# Mutational analysis of a minibinder against a Nitrospira helix-turn-helix protein

The target is an HTH araC/xylS-type domain-containing protein from Nitrospira sp. KM1.

Target sequence: MGIPFSQYLTSIRITKAKLLLTGEGLSVTDVATMLGFSDSFAFSHFFKRIEGCSPSAFKRRQTSRYDLNYKMMAL

Starting minibinder sequence: SEERRRKRERIRELAREIQSLLREALRAEREGREEEKRRLLERARSLLEEALGIAREMGHGPELEIIEEIIGRADIHTLGVMVDILLEIVERDQ

Modelled complex:
Amino acid sequence: MGIPFSQYLTSIRITKAKLLLTGEGLSVTDVATMLGFSDSFAFSHFFKRIEGCSPSAFKRRQTSRYDLNYKMMAL
Amino acid sequence: SEERRRKRERIRELAREIQSLLREALRAEREGREEEKRRLLERARSLLEEALGIAREMGHGPELEIIEEIIGRADIHTLGVMVDILLEIVERDQ
């Protein structure tokens, strides 16, 4: 394993965050609650630190089916 | 190890096939061919389940647990994100 344990735990949390944000019917607040953050501000700071963009911005980028191919290519 | 390298290569092969299926599914959706879309997505999910199984054998189970929980109801977009995440995790392993 090539990463520290603390980064491994962060990887688990960010993975969950990304997938929950792309799911239908889940708000940023819902995702924050599901991941055990005290509020959406705490979650947003965590997410932005790791991903470089807010959860809301990430969600907007991922919600259009017309953009799937473009986003897969950009990653 | 050789076994671990082979598993990574197999996951990459599966990921490429899944991505191709998702592109076809998106085209089918745009053209209103819902039955074709469903068949392509079912195939993509099956391949992703295989890839997740291999990744679990490599020790990545906890990171991928949420994918396993929601894969059955994931749309094209979510499946694409799942493949991206799987590749990131596996490539970091090297």

All structures and binding effects described here are model predictions, and experiments might show something different.

## Design 1: E63W

In the starting binder, the initial running best, E63 of helix 3 lies against target Y8 and S11 and hydrogen-bonds to the serine. Swapping in E63W is predicted to leave a weaker binder, and the mutation is dropped. The variant cannot be placed reliably on the target, so its contacts are unknown. Tryptophan may be too bulky here, and it lacks the carboxylate that accepts the hydrogen bond.

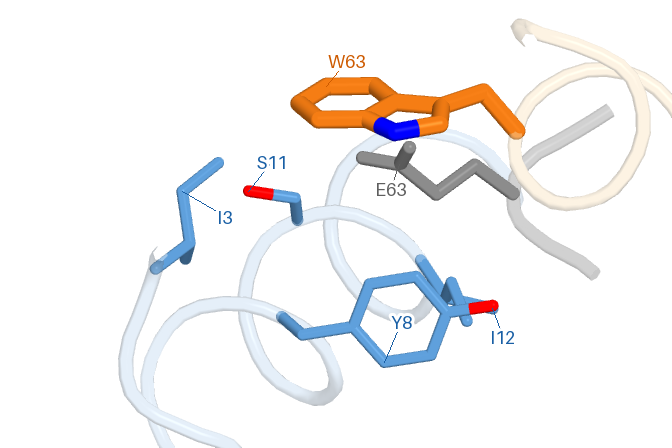
Binder mutation E63W near target I3, Y8, S11 and I12, with the old side chain in gray, the new one in orange and target residues in blue. Each close-up shows one of several predicted models, with close polar atoms joined by dashes; the text follows the consensus of the predictions, so the two can differ.

## Design 2: E63D

E63D keeps the charge of the glutamate that meets target Y8 and S11, but shortens it by one carbon. In our computational screen, it weakens binding and is rejected. Again no dependable binding mode emerges. Together with the tryptophan result, this suggests that the starting interface needs both the reach and the polar tip of glutamate.

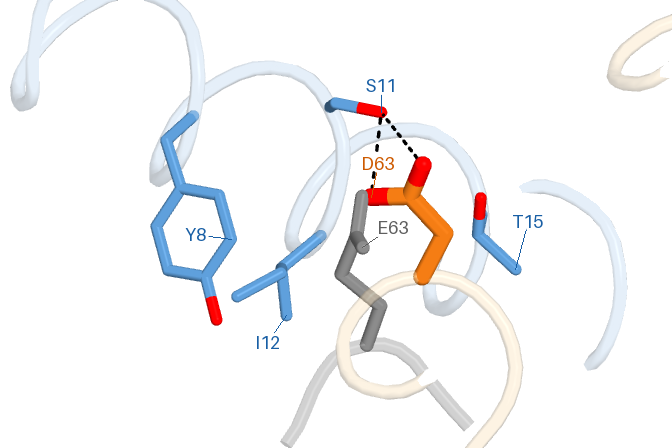
Binder mutation E63D beside target Y8, S11, I12 and T15.

## Design 3: L26Q + I70D

Here L26Q + I70D is examined. Binder L26, in helix 1, grazes target R65, while binder I70, in helix 3, grazes target L19. Predicted binding is diminished, and neither mutation is kept. The geometry of the complex becomes uncertain. Placing a charge beside the nonpolar target L19 could be costly, but the two mutations cannot be judged separately.

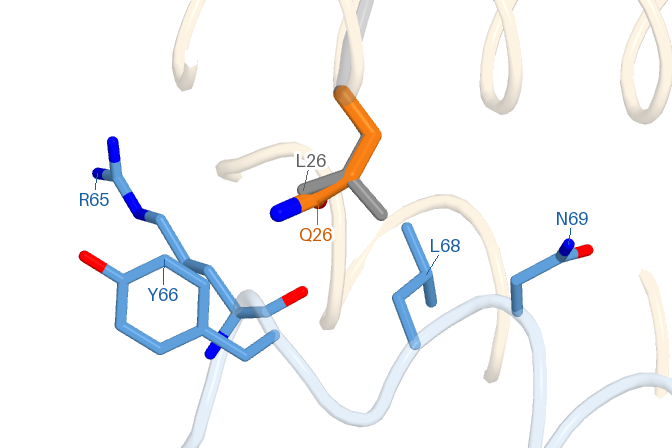
Binder mutation L26Q, overlaid on the earlier design's pose, with target R65, Y66, L68 and N69.

## Design 4: L22Y

Binder L22, in helix 1, makes only marginal contact with target M72. Introducing L22Y is expected to give a weaker binder, so leucine stays. No trustworthy arrangement of the complex is found. So light a contact hardly explains the loss, although the larger ring might disturb the binder's own helix packing.

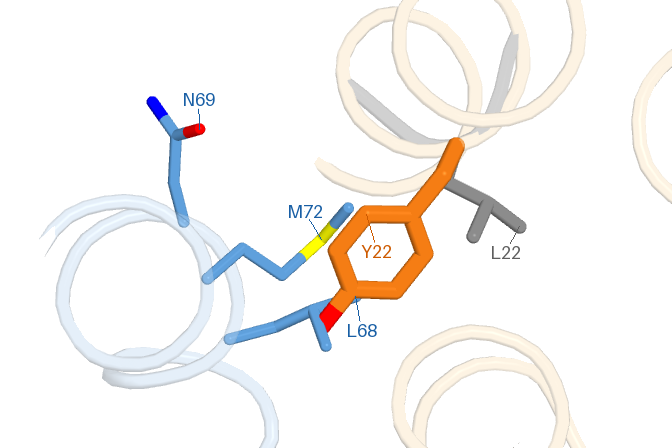
Binder mutation L22Y, overlaid on the earlier design's pose, with target L68, N69 and M72.

## Design 5: E29D + D84L

E29D + D84L alters two acidic binder residues, in helices 1 and 4 respectively, neither of which touches the target consistently. The pair is computed to weaken binding and is discarded. The variant has no well-defined position on the target, and the contacts offer no explanation for the decline.

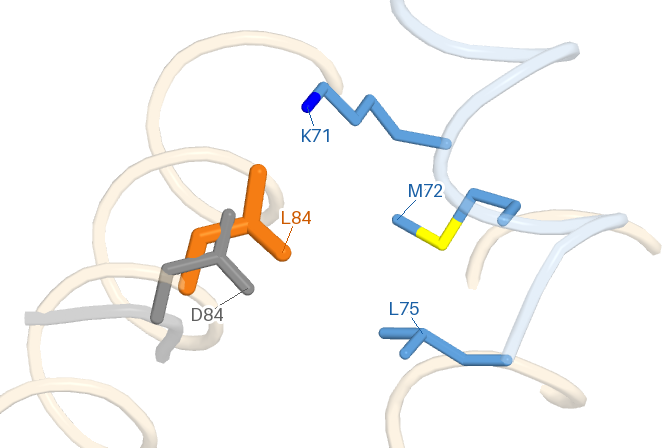
Binder mutation D84L with target K71, M72 and L75.

## Design 6: V81F

This design examines V81F in binder helix 4, where the valine rests against target T22 and Q62. Modelled binding is diminished by it, and the running best is unchanged. The way the variant binds is unresolved. A plausible reading is that a space suited to valine cannot take a phenyl ring without pushing the helix away.

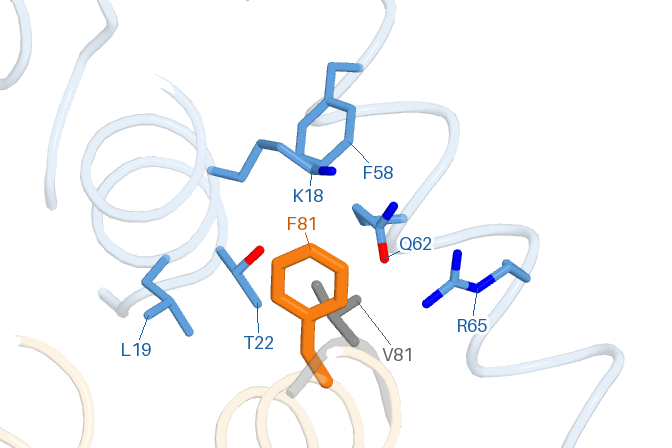
Binder mutation V81F among target K18, L19, T22, F58, Q62 and R65.

## Design 7: E29S + V81S

E29S + V81S places serine at binder E29, which has no lasting target contact, and at binder V81, which meets target T22 and Q62. The exchange is predicted to leave a weaker binder and is not retained. No reliable complex is obtained. Serine probably supplies too little nonpolar surface at position 81, though E29S may share responsibility.

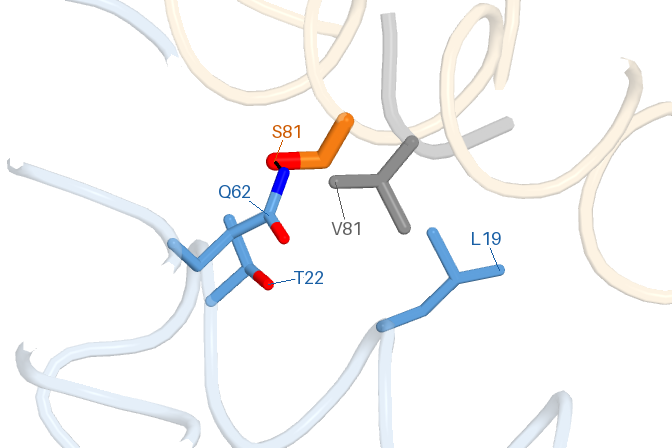
Binder mutation V81S near target L19, T22 and Q62.

## Design 8: Q19L

Q19L replaces a glutamine in binder helix 1 that only brushes target M72. In the computational screen, binding is essentially unchanged, and the starting binder remains the running best. The leucine does settle against target K71 and L75. These contacts lie near the end of the target chain, and may be too peripheral to matter.

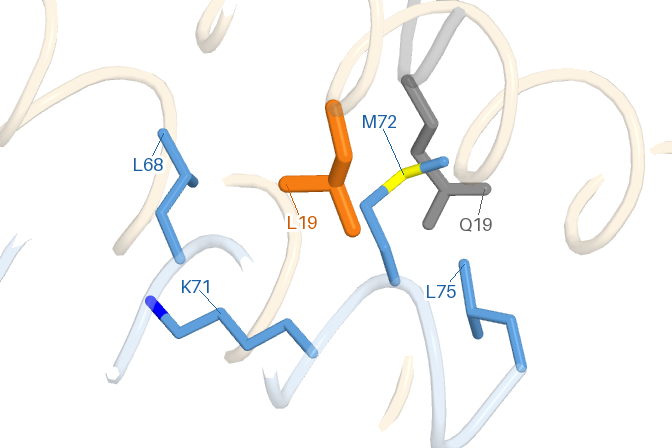
Binder mutation Q19L with target L68, K71, M72 and L75.

## Design 9: H77T

Here H77T is examined. Binder H77, early in helix 4, lies against target T22 and Q62 and hydrogen-bonds to the Q62 backbone. Predicted binding is greatly enhanced, and this design becomes the running best.

Threonine keeps contact with both target residues but gives up the hydrogen bond. Elsewhere, binder I70 now rests on target L19, and binder I76 on target Y66. The smaller side chain appears to let the binder seat more closely, with new hydrophobic contacts outweighing the lost bond.

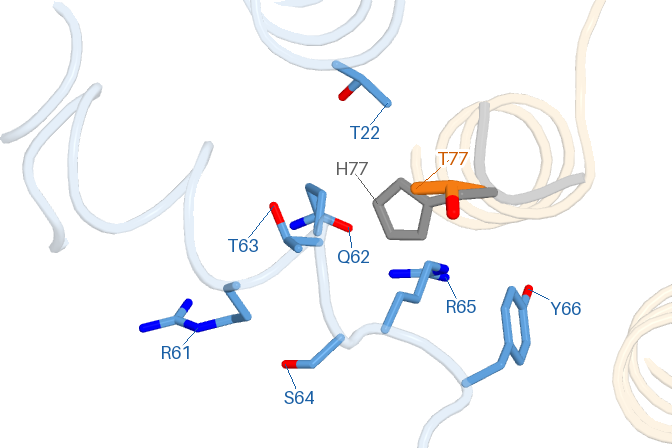
Binder mutation H77T near target T22, Q62, R65 and Y66.

## Design 10: V81F + I85M

V81F + I85M changes two residues of helix 4 in the H77T binder. V81 contacts target T22 and Q62, and I85 lies across target T15, K18 and L19. Swapping in the pair is expected to leave a far weaker binder, so both are dropped. The variant cannot be positioned with confidence. V81F was already unfavorable alone, making crowding a likely cause, while the effect of I85M remains unknown.

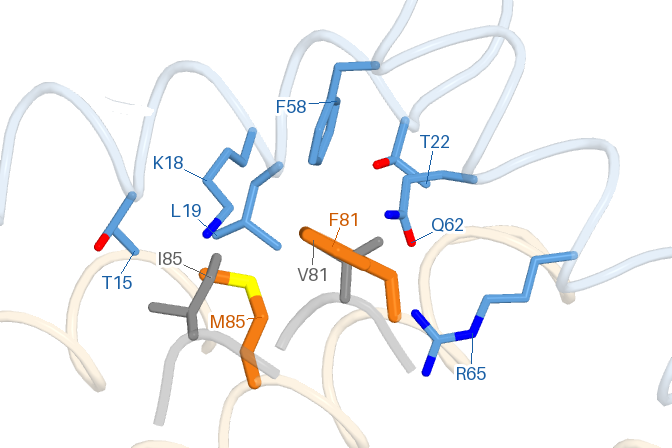
Binder mutations V81F + I85M with target T15, K18, L19, T22, F58 and Q62.

## Design 11: V81I

V81I adds a single carbon to the binder valine that sits against target T22 and Q62. The computation predicts much weaker binding, and valine is retained.

Isoleucine keeps target T22 but loses Q62, and the binder shifts. Binder R23, L26 and T77 gain contacts with target M73, Y70 and Y66, respectively, while binder I76 leaves target Y66 and binder T77 leaves target Q62. Every variant at position 81 has fared worse, which suggests a site closely matched to valine.

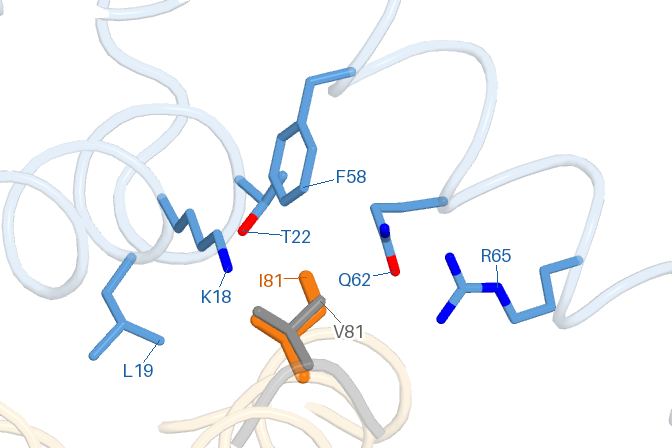
Binder mutation V81I among target K18, L19, T22, F58, Q62 and R65.

## Design 12: T77A

This design examines T77A, which trims the binder threonine touching target T22 and Q62. Predicted binding is largely unaffected, and the running best keeps T77. Alanine contacts target Y66 instead, and a salt bridge between binder R30 and target D67 disappears. Since alanine serves about as well, the benefit of H77T probably comes from removing the histidine's bulk rather than adding a hydroxyl.

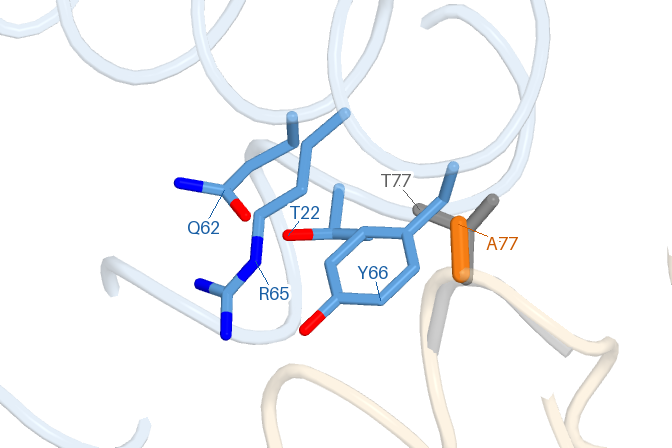
Binder mutation T77A near target T22, Q62, R65 and Y66.

## Design 13: I66Q

Binder I66, in helix 3, makes a hydrophobic contact with target L19. Introducing I66Q is predicted to yield a weaker binder, and the mutation is rejected. Glutamine lies against target K16 instead. The salt bridge from binder R30 to target D67 is lost, as is the contact of binder I76 with target Y66. A polar amide presumably suits this nonpolar patch poorly, loosening the interface beyond the mutated site.

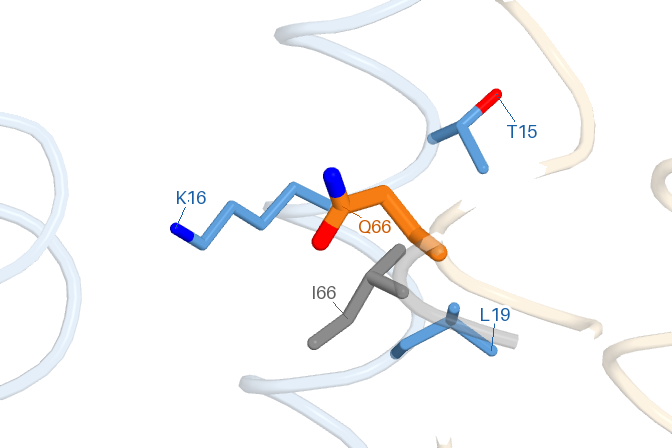
Binder mutation I66Q with target T15, K16 and L19.

## Design 14: L26A

L26A shortens a leucine in binder helix 1 that, in the running best, leans on target Y66. In our computational screen, it strengthens binding, so the new running best carries H77T + L26A.

Alanine still touches target Y66. Binder R30 now hydrogen-bonds to that residue's backbone and lies against target D67, and binder P62 gains target I12, although binder E63 loses target Y8. A methyl group may let helix 1 approach more closely. Glutamine, tried earlier alongside I70D, would not have freed this space.

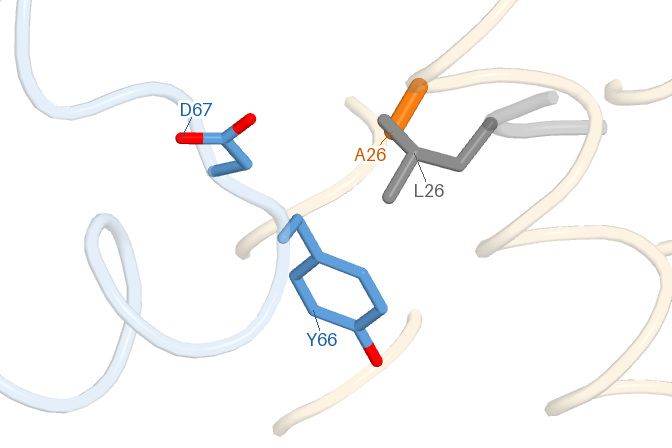
Binder mutation L26A beside target Y66 and D67.

## Design 15: I70V

Here I70V is examined, removing one carbon from a helix 3 residue that rests on target L19. Computed binding is about the same, and the mutation is not adopted. Valine only skims the target leucine. Close contact from position 70 therefore seems dispensable, at least while the side chain stays nonpolar.

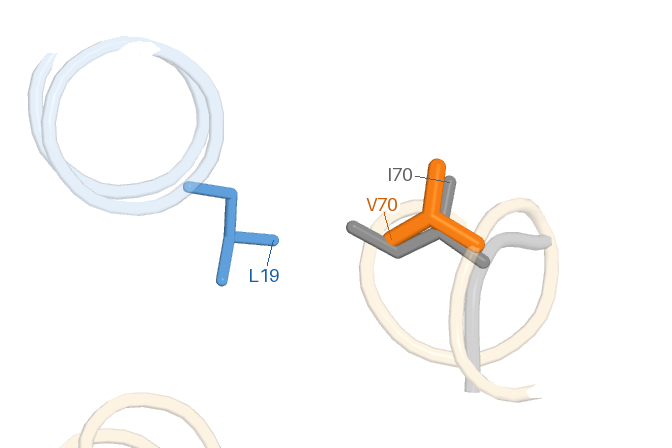
Binder mutation I70V next to target L19.

## Design 16: E88D

Binder E88, in helix 4, forms a salt bridge with target K18 but also lies near the like charge of target E51. Swapping in E88D is expected to leave an equally good binder, and the running best stands. Aspartate makes no persistent target contact, and binder I66 loses its contact with target T15. The lost attraction and the relieved repulsion may roughly cancel.

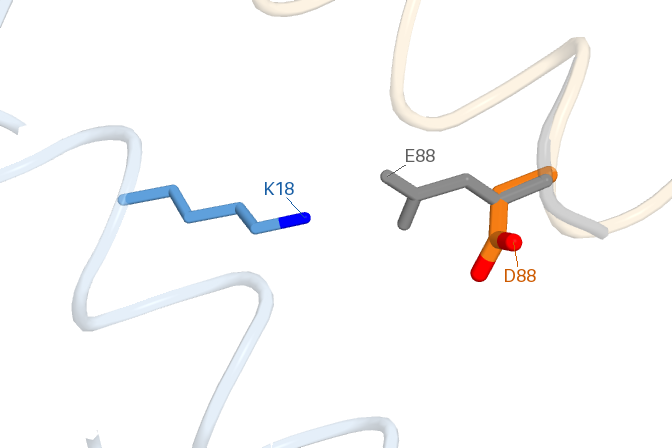
Binder mutation E88D near target K18.

## Design 17: G59V + I70V

G59V + I70V combines mutations at binder G59, a loop residue with no stable target contact in the running best, and binder I70, which rests on target L19. The pair is predicted to strengthen binding, and both are carried forward.

V59 has no consistent target contact either, and V70 only skims target L19. Elsewhere, binder P62 gains target S11, binder V81 gains target L19, and binder T78 hydrogen-bonds to the target T22 backbone. Binder E63 loses target S11, hydrogen bond included, and target I12. Because I70V alone was neutral, G59V is implicated, by itself or in combination. Valine may restrict the loop and so reposition the neighboring helices.

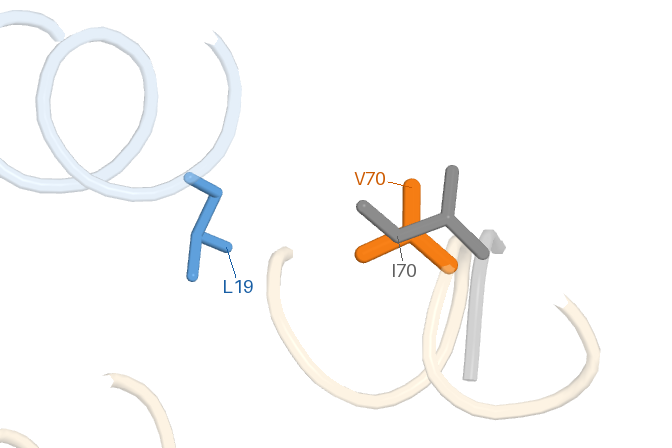
Binder mutation I70V next to target L19.

## The best design and what the target favors

The best design carries L26A + G59V + I70V + H77T. It is predicted to bind far better than the starting binder, with a confidently modelled interface.

Final sequence: SEERRRKRERIRELAREIQSLLREAARAEREGREEEKRRLLERARSLLEEALGIAREMVHGPELEIIEEVIGRADITTLGVMVDILLEIVERDQ

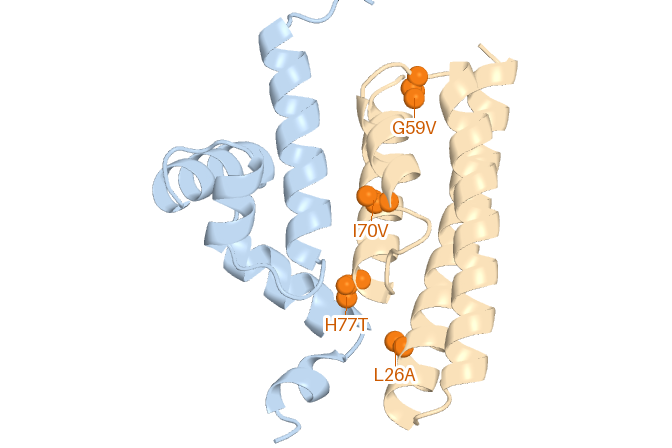
The final complex, with the target in pale blue, the binder in pale orange and the side chains that differ from the start as orange spheres.

The predictions favor a compact, largely nonpolar face against target L19 and its neighbors. Binder V81, M82 and I85 cover that leucine, with V81 also reaching target K18, F58 and Q62. Position 81 is best left as valine. Binder P62 and I66 cover the surface around target I12, and position 66 favors a hydrophobic side chain.

A second patch centers on target Y66, which is met by binder L22, A26, I76 and T77. Small side chains are favored at 26 and 77: alanine at the first, threonine or alanine at the second. Valine at loop position 59 is favored in combination with V70, apparently for indirect reasons.

Polar contacts surround these patches. Binder R30, E29, D84 and E88 form salt bridges with target D67, K71, R65 and K18, respectively, and binder T78 hydrogen-bonds to target T22. Their individual worth is mostly untested, and the bridge from E88 appears dispensable.

The predictions argue against larger residues at binder position 81, histidine at 77, glutamine at 66 and, in the starting binder, tyrosine at 22 or tryptophan or aspartate at 63. Overall, they favor side chains small enough to let the helices seat closely while keeping the hydrophobic patches covered.